# Side-chain swaps in a minibinder against a pilus assembly protein

The target was a pilus assembly protein from Enterobacteriaceae.

Target sequence: MKRSIVLASLLFFISHTANANQDLCNTYKFKPLGEPDPEARKCLNFSELFSVRVIIDGVNFVPQVIGLFMTQTSTMKHGDEITSLTLQVLKNTDIYTVRFHTQHNDQNVNWEGRMQPGEDRTMNVDGHLVRILFVRQVRNK

Starting minibinder: MYILNVEIGGYEFKIEIESDISPAFINEVLYERIKAIKDDLGKSKDDITLLDFSYEEEMKKLKKLIEEL

Folding the sequences together gives this model.
């Protein structure tokens, strides 16, 4: 029946497309965080998970667990305090890019840069002291 | 788009993941995220309350995973 053929074709197409996109994803120039990037969504990868912690001027954003090419936004509320962190981890070949946008009170911090898994980096971003812990997350079965 | 609302030890989180990919993988990400937050805050599994999730069946599966912490 036509619905059965369509379902089988969609499953085959999705699997085939994922395998065929690997070379594209190795060289793709990603659009800025927050812009629609349908080509980057084709690069979603389920084999690697990361834990990323961002600390800005002593404010410790709780760690985010994230896969490659996912965009995750976390809003935390405790009492009157609200923080927001949008995070993405990208990969071209063996080069990882970590990028984020944070909001705490009236301050926003945006950053993007190359990092290696296992790296603990402290830097100045637009007058803010930023620390990033970028580590691989061990997957549970 | 997946949206989870969860309370852990008095902290309220809204976690939004832009993905059109398998709910099973999203639940793995959310489970590991909740575990990491719980451990970071020094709380126990009894301090975790799932408030709302975009998919009811996936919320049930996530609740079961958390019970096994």
């Amino acid at each position: 029946m036509k619905r059965s053929i369509v379902l089988a074709s969609l499953l085959f197409f999705i699997s085939h497309t994922a395998n065929a996109n690997q070379d594209l994803c190795n060289t793709y120039k990603f659009k800025p965080l927050g812009e629609p990037d349908p080509e980057a969504r084709k690069c979603l990868n389920f084999s690697e998970l990361f834990s990323v912690r961002v600390i800005i001027d002593g404010v410790n954003f709780v760690p985010q667990v994230i896969g490659l090419f996912m965009t995750q936004t976390s809003t935390m509320k405790h009492g009157d305090e609200i923080t927001s962190l949008t995070l993405q981890v990208l990969k071209n070949t063996d080069i990882y890019t970590v990028r984020f946008h944070t909001q705490h009170n009236d301050q926003n911090v945006n950053w993007e840069g190359r990092m290696q898994p296992g790296e603990d980096r402290t830097m100045n971003v637009d007058g803010h002291l930023v620390r990033i812990l970028f580590v691989r997350q061990v997957r549970n079965k | 788009m997946y949206i989870l609302n969860v309370e852990i030890g008095g902290y309220e989180f809204k976690i939004e993941i832009e993905s059109d990919i398998s709910p099973a993988f999203i639940n793995e990400v959310l489970y590991e995220r909740i575990k990491a937050i719980k451990d970071d805050l020094g709380k126990s599994k009894d301090d975790i309350t799932l408030l709302d999730f975009s998919y009811e069946e996936e919320m049930k599966k996530l609740k079961k995973l958390i019970e096994e912490l």

All structures and outcomes here were computed, and no binding was measured in an experiment.

## Glu18Lys + Phe25Ala + Glu28Gln

In the binder, Glu18 made a backbone hydrogen bond with target Thr71, Phe25 rested on target Phe46, and Glu28 formed a salt bridge with target Arg139. The swaps were predicted to be tolerated, with no clear gain, so the starting design remained the parent sequence. Lys18 kept the backbone bond, but Ala25 and Gln28 found no stable partners. The pose shifted, and binder Asp20 lost its salt bridge to target Arg41, suggesting that these contacts were dispensable.

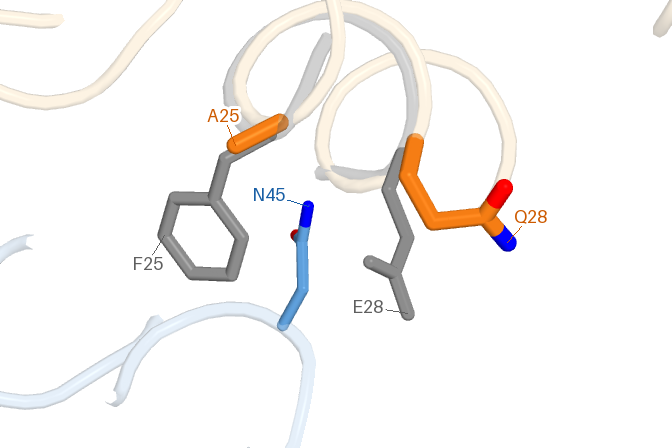
Glu28Gln and Phe25Ala with target Asn45, the earlier binder overlaid on the new pose; old side chains are gray, new ones orange and target residues blue. These views use one predicted model apiece and draw its polar contacts as dashes; the discussion ignores those that don't recur across predictions.

## Lys14Glu + Glu16Gln

Both positions sat on the binder's second strand, bonded to the backbone of target Thr75 and Thr73, respectively. The score did not separate this variant from the parent sequence, which stayed. Both bonds survived, as expected for strand pairing that uses main-chain atoms.

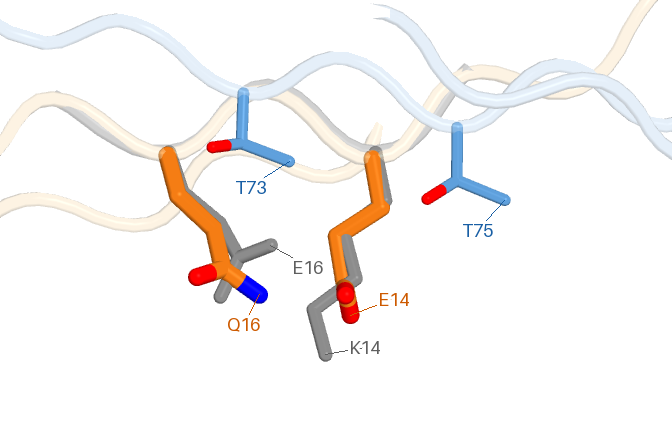
Glu16Gln and Lys14Glu beside target Thr73 and Thr75.

## Gly10Phe + Tyr11Gly + Glu28Asn

Binder Gly10, in a loop, grazed target Lys77 and His78. Tyr11 lay against target Met76 and His78, and Glu28 paired with target Arg139. This combination was predicted to be severely damaging and was dropped. The binder could not be placed reliably. Losing the aromatic ring or the flexible loop glycine may have been responsible, but neither swap was tested alone.

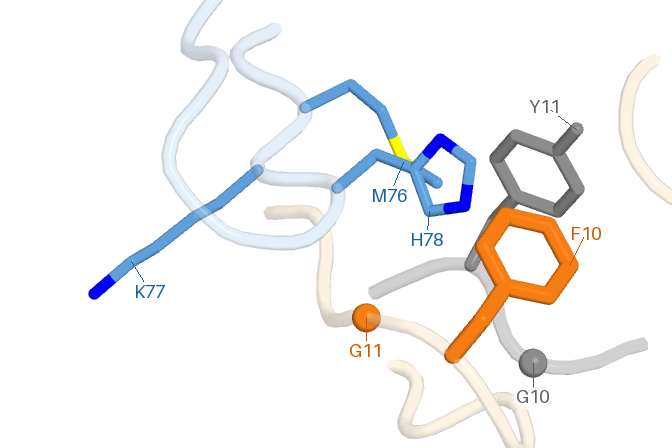
Gly10Phe and Tyr11Gly with target Met76, Lys77 and His78.

## Phe25Tyr + Arg33Asn

On the binder's first helix, Phe25 contacted target Phe46. Arg33 lay along target Gln64 and Val65, hydrogen bonding to Gln72, Ser74 and the Pro63 backbone. The pair was predicted to be advantageous and became the parent sequence. Tyr25 only brushed target Phe46, while Asn33 bonded to target Gln72 and the Val65 backbone. A short, neutral amide may fit here more easily than a long, charged arginine, although the two swaps share the credit.

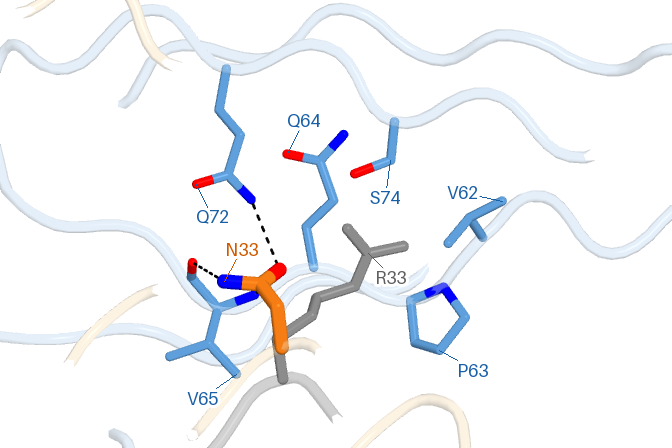
Arg33Asn among target Val62, Pro63, Gln64, Val65, Gln72 and Ser74.

## Glu32Asn + Glu68Gln

Binder Glu32 leaned on target Val65 and hydrogen bonded to target Gln137, while Glu68, on the second helix, hardly reached target Lys141. Both swaps together were predicted to be tolerated, leaving the parent sequence in place. Gln68 had no lasting contact, and Asn32 reproduced both of glutamate's interactions, so the charge at position 32 seemed unnecessary.

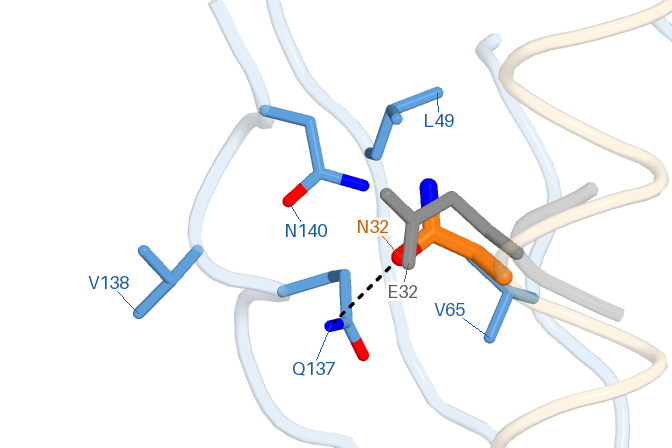
Glu32Asn near target Leu49, Val65, Gln137 and Asn140.

## Tyr11Gln + Glu32Thr + Ile37Tyr

The binder's Tyr11 covered target Met76 and His78, Glu32 met target Val65 and Gln137, and Ile37 sat on target Val62 and Pro63. The variant was inferior by the score and was set aside. In a shifted pose, Gln11 lost target Met76, while Thr32 and Tyr37 gained hydrogen bonds to target Asn140 and Ser74, respectively. The new bonds perhaps could not offset reduced methionine packing or the extra bulk at position 37.

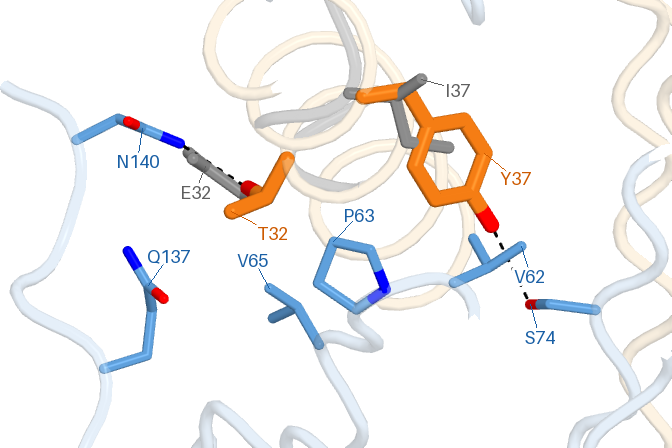
Glu32Thr and Ile37Tyr with target Val62, Pro63, Val65, Ser74, Gln137 and Asn140, the earlier binder overlaid on the new pose.

## Glu12Val + Ile21Asn + Ile37Leu

Binder Glu12 paired with the backbone of target Lys77. Loop residue Ile21 touched target Leu44 and Phe46, and Ile37 touched target Val62 and Pro63. The predicted effect was neutral, and the parent sequence was kept. Val12 preserved the pairing, Asn21 made only faint contacts, and Leu37 retained just target Pro63. The hydrophobic contact from the loop apparently mattered little.

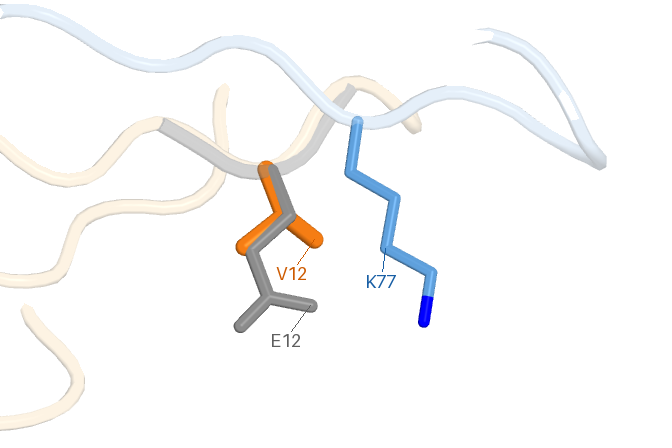
Glu12Val next to target Lys77.

## Phe13Glu + Val29Phe

Phe13, on the binder's strand, nestled against target Val62 and Met76, and helical Val29 against target Phe46 and Met70. The prediction was heavily damaging, and the variant was discarded. No dependable pose emerged. A charge on the first hydrophobic patch or an oversized ring on the second could each explain this.

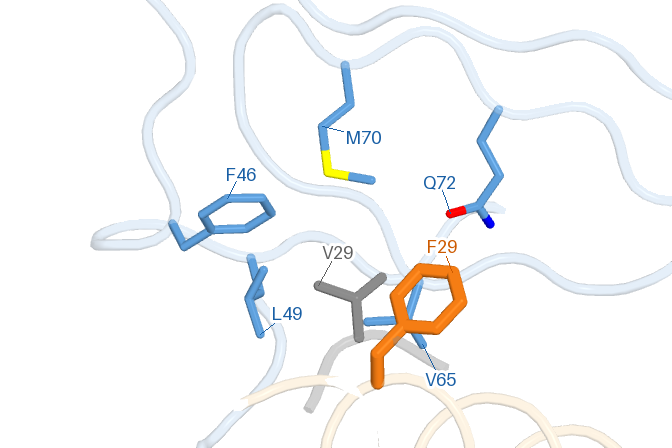
Val29Phe overlaid on the earlier pose, with target Phe46, Leu49, Val65, Met70 and Gln72.

## Lys14Tyr + Glu28Lys + Asn33Arg

Binder Lys14 paired with target Thr75, Glu28 had no stable contact in this parent sequence, and Asn33 bonded to target Val65 and Gln72. The variant was far inferior by the score and went no further. Tyr14 kept the backbone bond, but Lys28 brought a positive charge close to target Arg139. Arg33 bonded to target Gln64 and Ser74 instead, and binder Ile15 lost target Gln72. Repulsion and the returning arginine were both plausible causes.

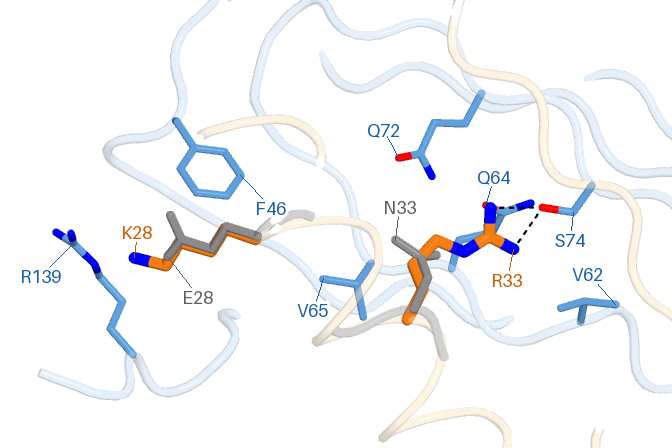
Asn33Arg and Glu28Lys with target Phe46, Val62, Gln64, Val65, Gln72, Ser74 and Arg139.

## Ile15Arg + Asp20Trp + Tyr25Phe

Binder Ile15 rested on target Gln72, while Asp20 and Tyr25 skimmed target Arg41 and Phe46, respectively. These swaps were predicted to be damaging and were not kept. Arg15 bonded to target Ser74 and the Pro63 backbone, Trp20 lay on target Arg41 and Leu44, and Phe25 reached target Phe46, Leu49 and Met70. However, binder Glu18 lost its backbone bond to target Thr71, and binder Ile37 lost target Pro63. The larger side chains may have made their contacts at the expense of strand pairing.

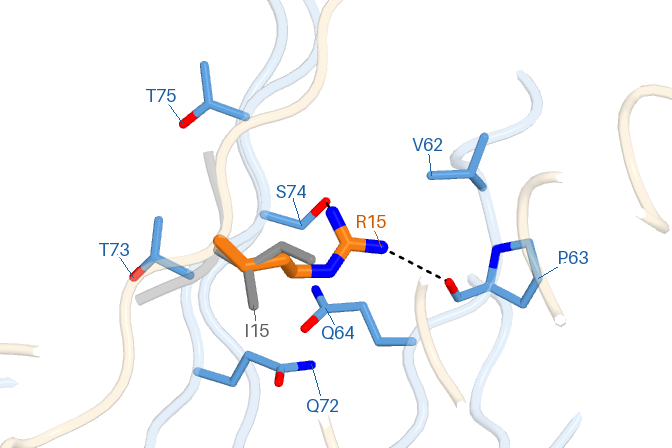
Ile15Arg amid target Val62, Pro63, Gln64, Gln72, Thr73, Ser74 and Thr75.

## Tyr11Glu + Glu16Phe + Ala36Val

Binder Tyr11 lay on target Met76 and His78, Glu16 paired with target Thr73, and Ala36 lightly touched target Pro63 and Val65. By the score, the result was greatly inferior, so the parent sequence stood. Val36 packed more fully, but Glu11 held only a hydrogen bond to target His78. The strand slipped by two residues, pairing Phe16 with target Thr75 and binder Lys14 with target Lys77, while binder Phe13 left target Val62. Tyr11 may help set this register, though the other swaps could also have moved it.

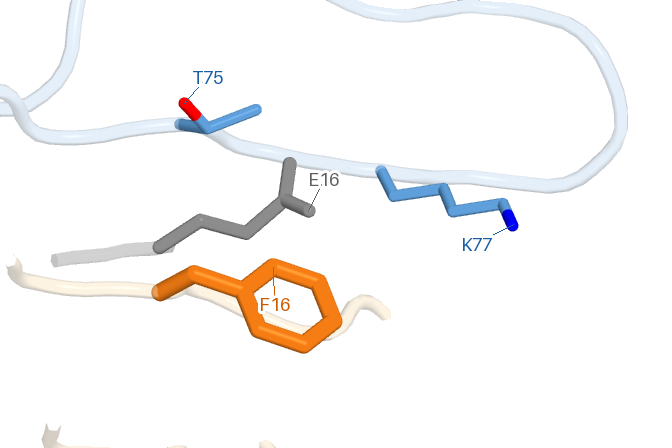
Glu16Phe with target Thr75 and Lys77, the earlier binder overlaid on the new pose.

## Lys14Glu + Glu56Pro + Glu58Gly

Binder Lys14 bonded to the backbone of target Thr75, whereas Glu56 and Glu58, on the second helix, had no regular target partners. This variant was superior by the score and became the parent sequence. Glu14 kept the same bond, and Pro56 and Gly58 made no steady contacts. These contacts did not explain the gain, and Lys14Glu had brought none when paired with Glu16Gln.

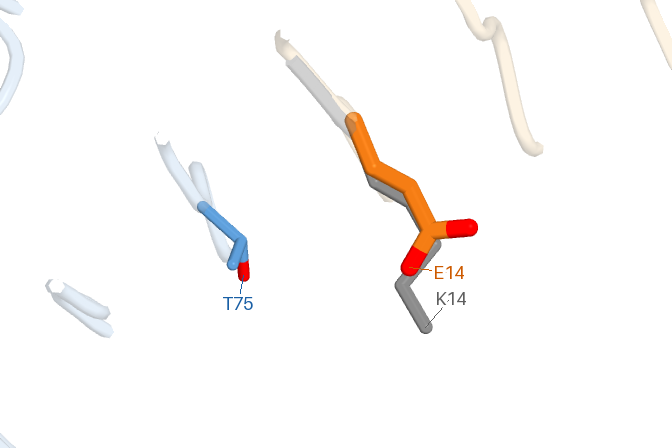
Lys14Glu beside target Thr75.

## Ile17Lys + Asn33Tyr + Asp40Met

Binder Ile17 packed against target Met70 and Gln72, and Asn33 bonded to target Val65 and Gln72. Asp40 touched target Pro63 and formed a salt bridge with target Arg53. The trio was predicted to be strongly damaging and was dropped. Lys17 added a hydrogen bond to target Gln72. Tyr33 spread across target Val62, Pro63, Gln64 and Ser74 but gave up asparagine's bonds, and Met40 replaced the salt bridge with packing. Those losses, or a charge beside target Met70, could account for the decline.

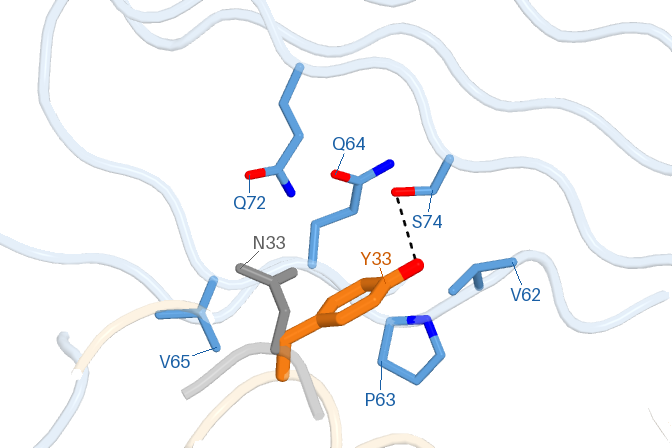
Asn33Tyr among target Val62, Pro63, Gln64, Val65, Gln72 and Ser74.

## Glu14His + Tyr25Phe

Binder Glu14 paired with target Thr75, and Tyr25 sat against target Phe46 in this parent sequence. The swaps were predicted to be tolerated without benefit and were not adopted. Both contacts persisted. Neither the acid nor the tyrosine hydroxyl seemed essential, which pointed toward Asn33 as the likelier source of the gain from Phe25Tyr + Arg33Asn.

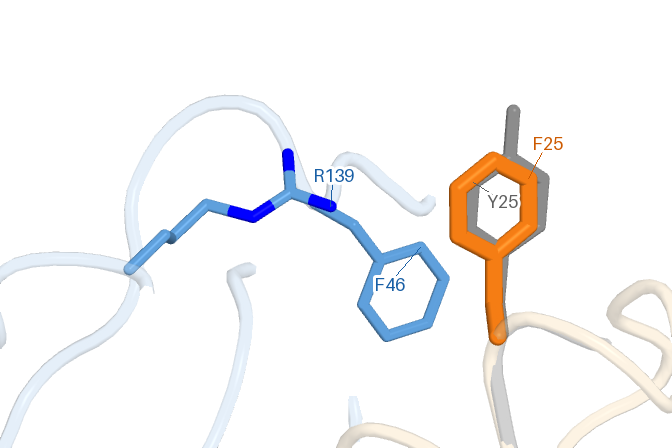
Tyr25Phe with target Phe46 and Arg139.

## Ile17Val + Ile37Leu

Binder Ile17 contacted target Met70 and Gln72, and Ile37 contacted target Val62 and Pro63. The variant scored level with the parent sequence, which was retained. Val17 kept both partners, while Leu37 again held only target Pro63. Both sites appeared to accept a similar aliphatic side chain.

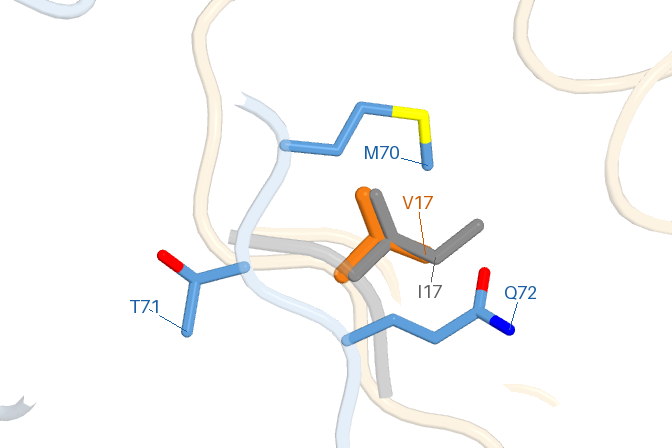
Ile17Val against target Met70, Thr71 and Gln72.

## Glu18Asn + Tyr25Phe

Binder Glu18 bonded to the backbone of target Thr71, and Tyr25 rested on target Phe46. This pair was predicted to be tolerated, and the parent sequence did not change. Asn18 and Phe25 maintained both interactions, consistent with position 18 working mainly through its backbone.

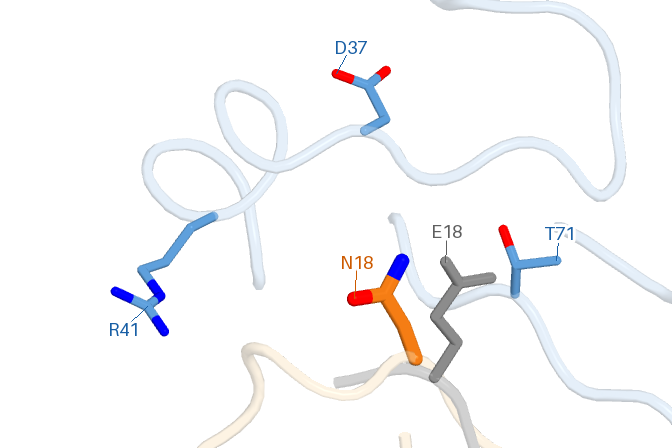
Glu18Asn near target Asp37, Arg41 and Thr71.

## The resulting design and the target's preferences

The best design carried Lys14Glu + Phe25Tyr + Arg33Asn + Glu56Pro + Glu58Gly. It was superior to the start by the score, with a confidently predicted interface.

Final sequence: MYILNVEIGGYEFEIEIESDISPAYINEVLYENIKAIKDDLGKSKDDITLLDFSYPEGMKKLKKLIEEL

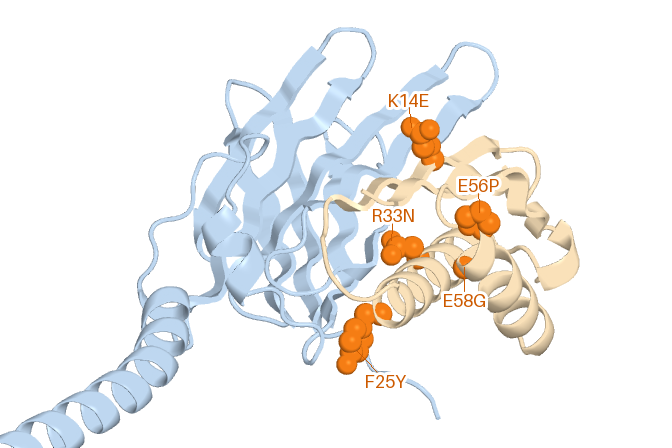
The final complex, with the target pale blue, the binder pale orange and side chains that differ from the start as orange spheres.

The predictions favored a binder strand whose positions 12, 14, 16 and 18 paired with target Lys77, Thr75, Thr73 and Thr71. Side chains at those positions could vary, provided the register held. The intervening positions favored hydrophobic groups: aromatics at 11 and 13 against target Met76, His78 and Val62, and aliphatics at 15 and 17 against target Gln72 and Met70.

On the binder's first helix, the predictions favored a small hydrophobe at 29 near target Phe46 and Met70, asparagine at 33 for target Val65 and Gln72, and isoleucine or leucine at 37 beside target Pro63. The best design also kept Asp40 opposite target Arg53. Binder positions 21, 25 and 32 were more forgiving.

The predictions disfavored variants with charges at binder positions 11, 13, 15 or 17, bulky rings at 29, 33 or 37, or lysine at 28 facing target Arg139. Each of these came with other swaps, so the individual blame remains an inference. Extra contacts did not ensure better predicted binding, especially when strand pairing suffered.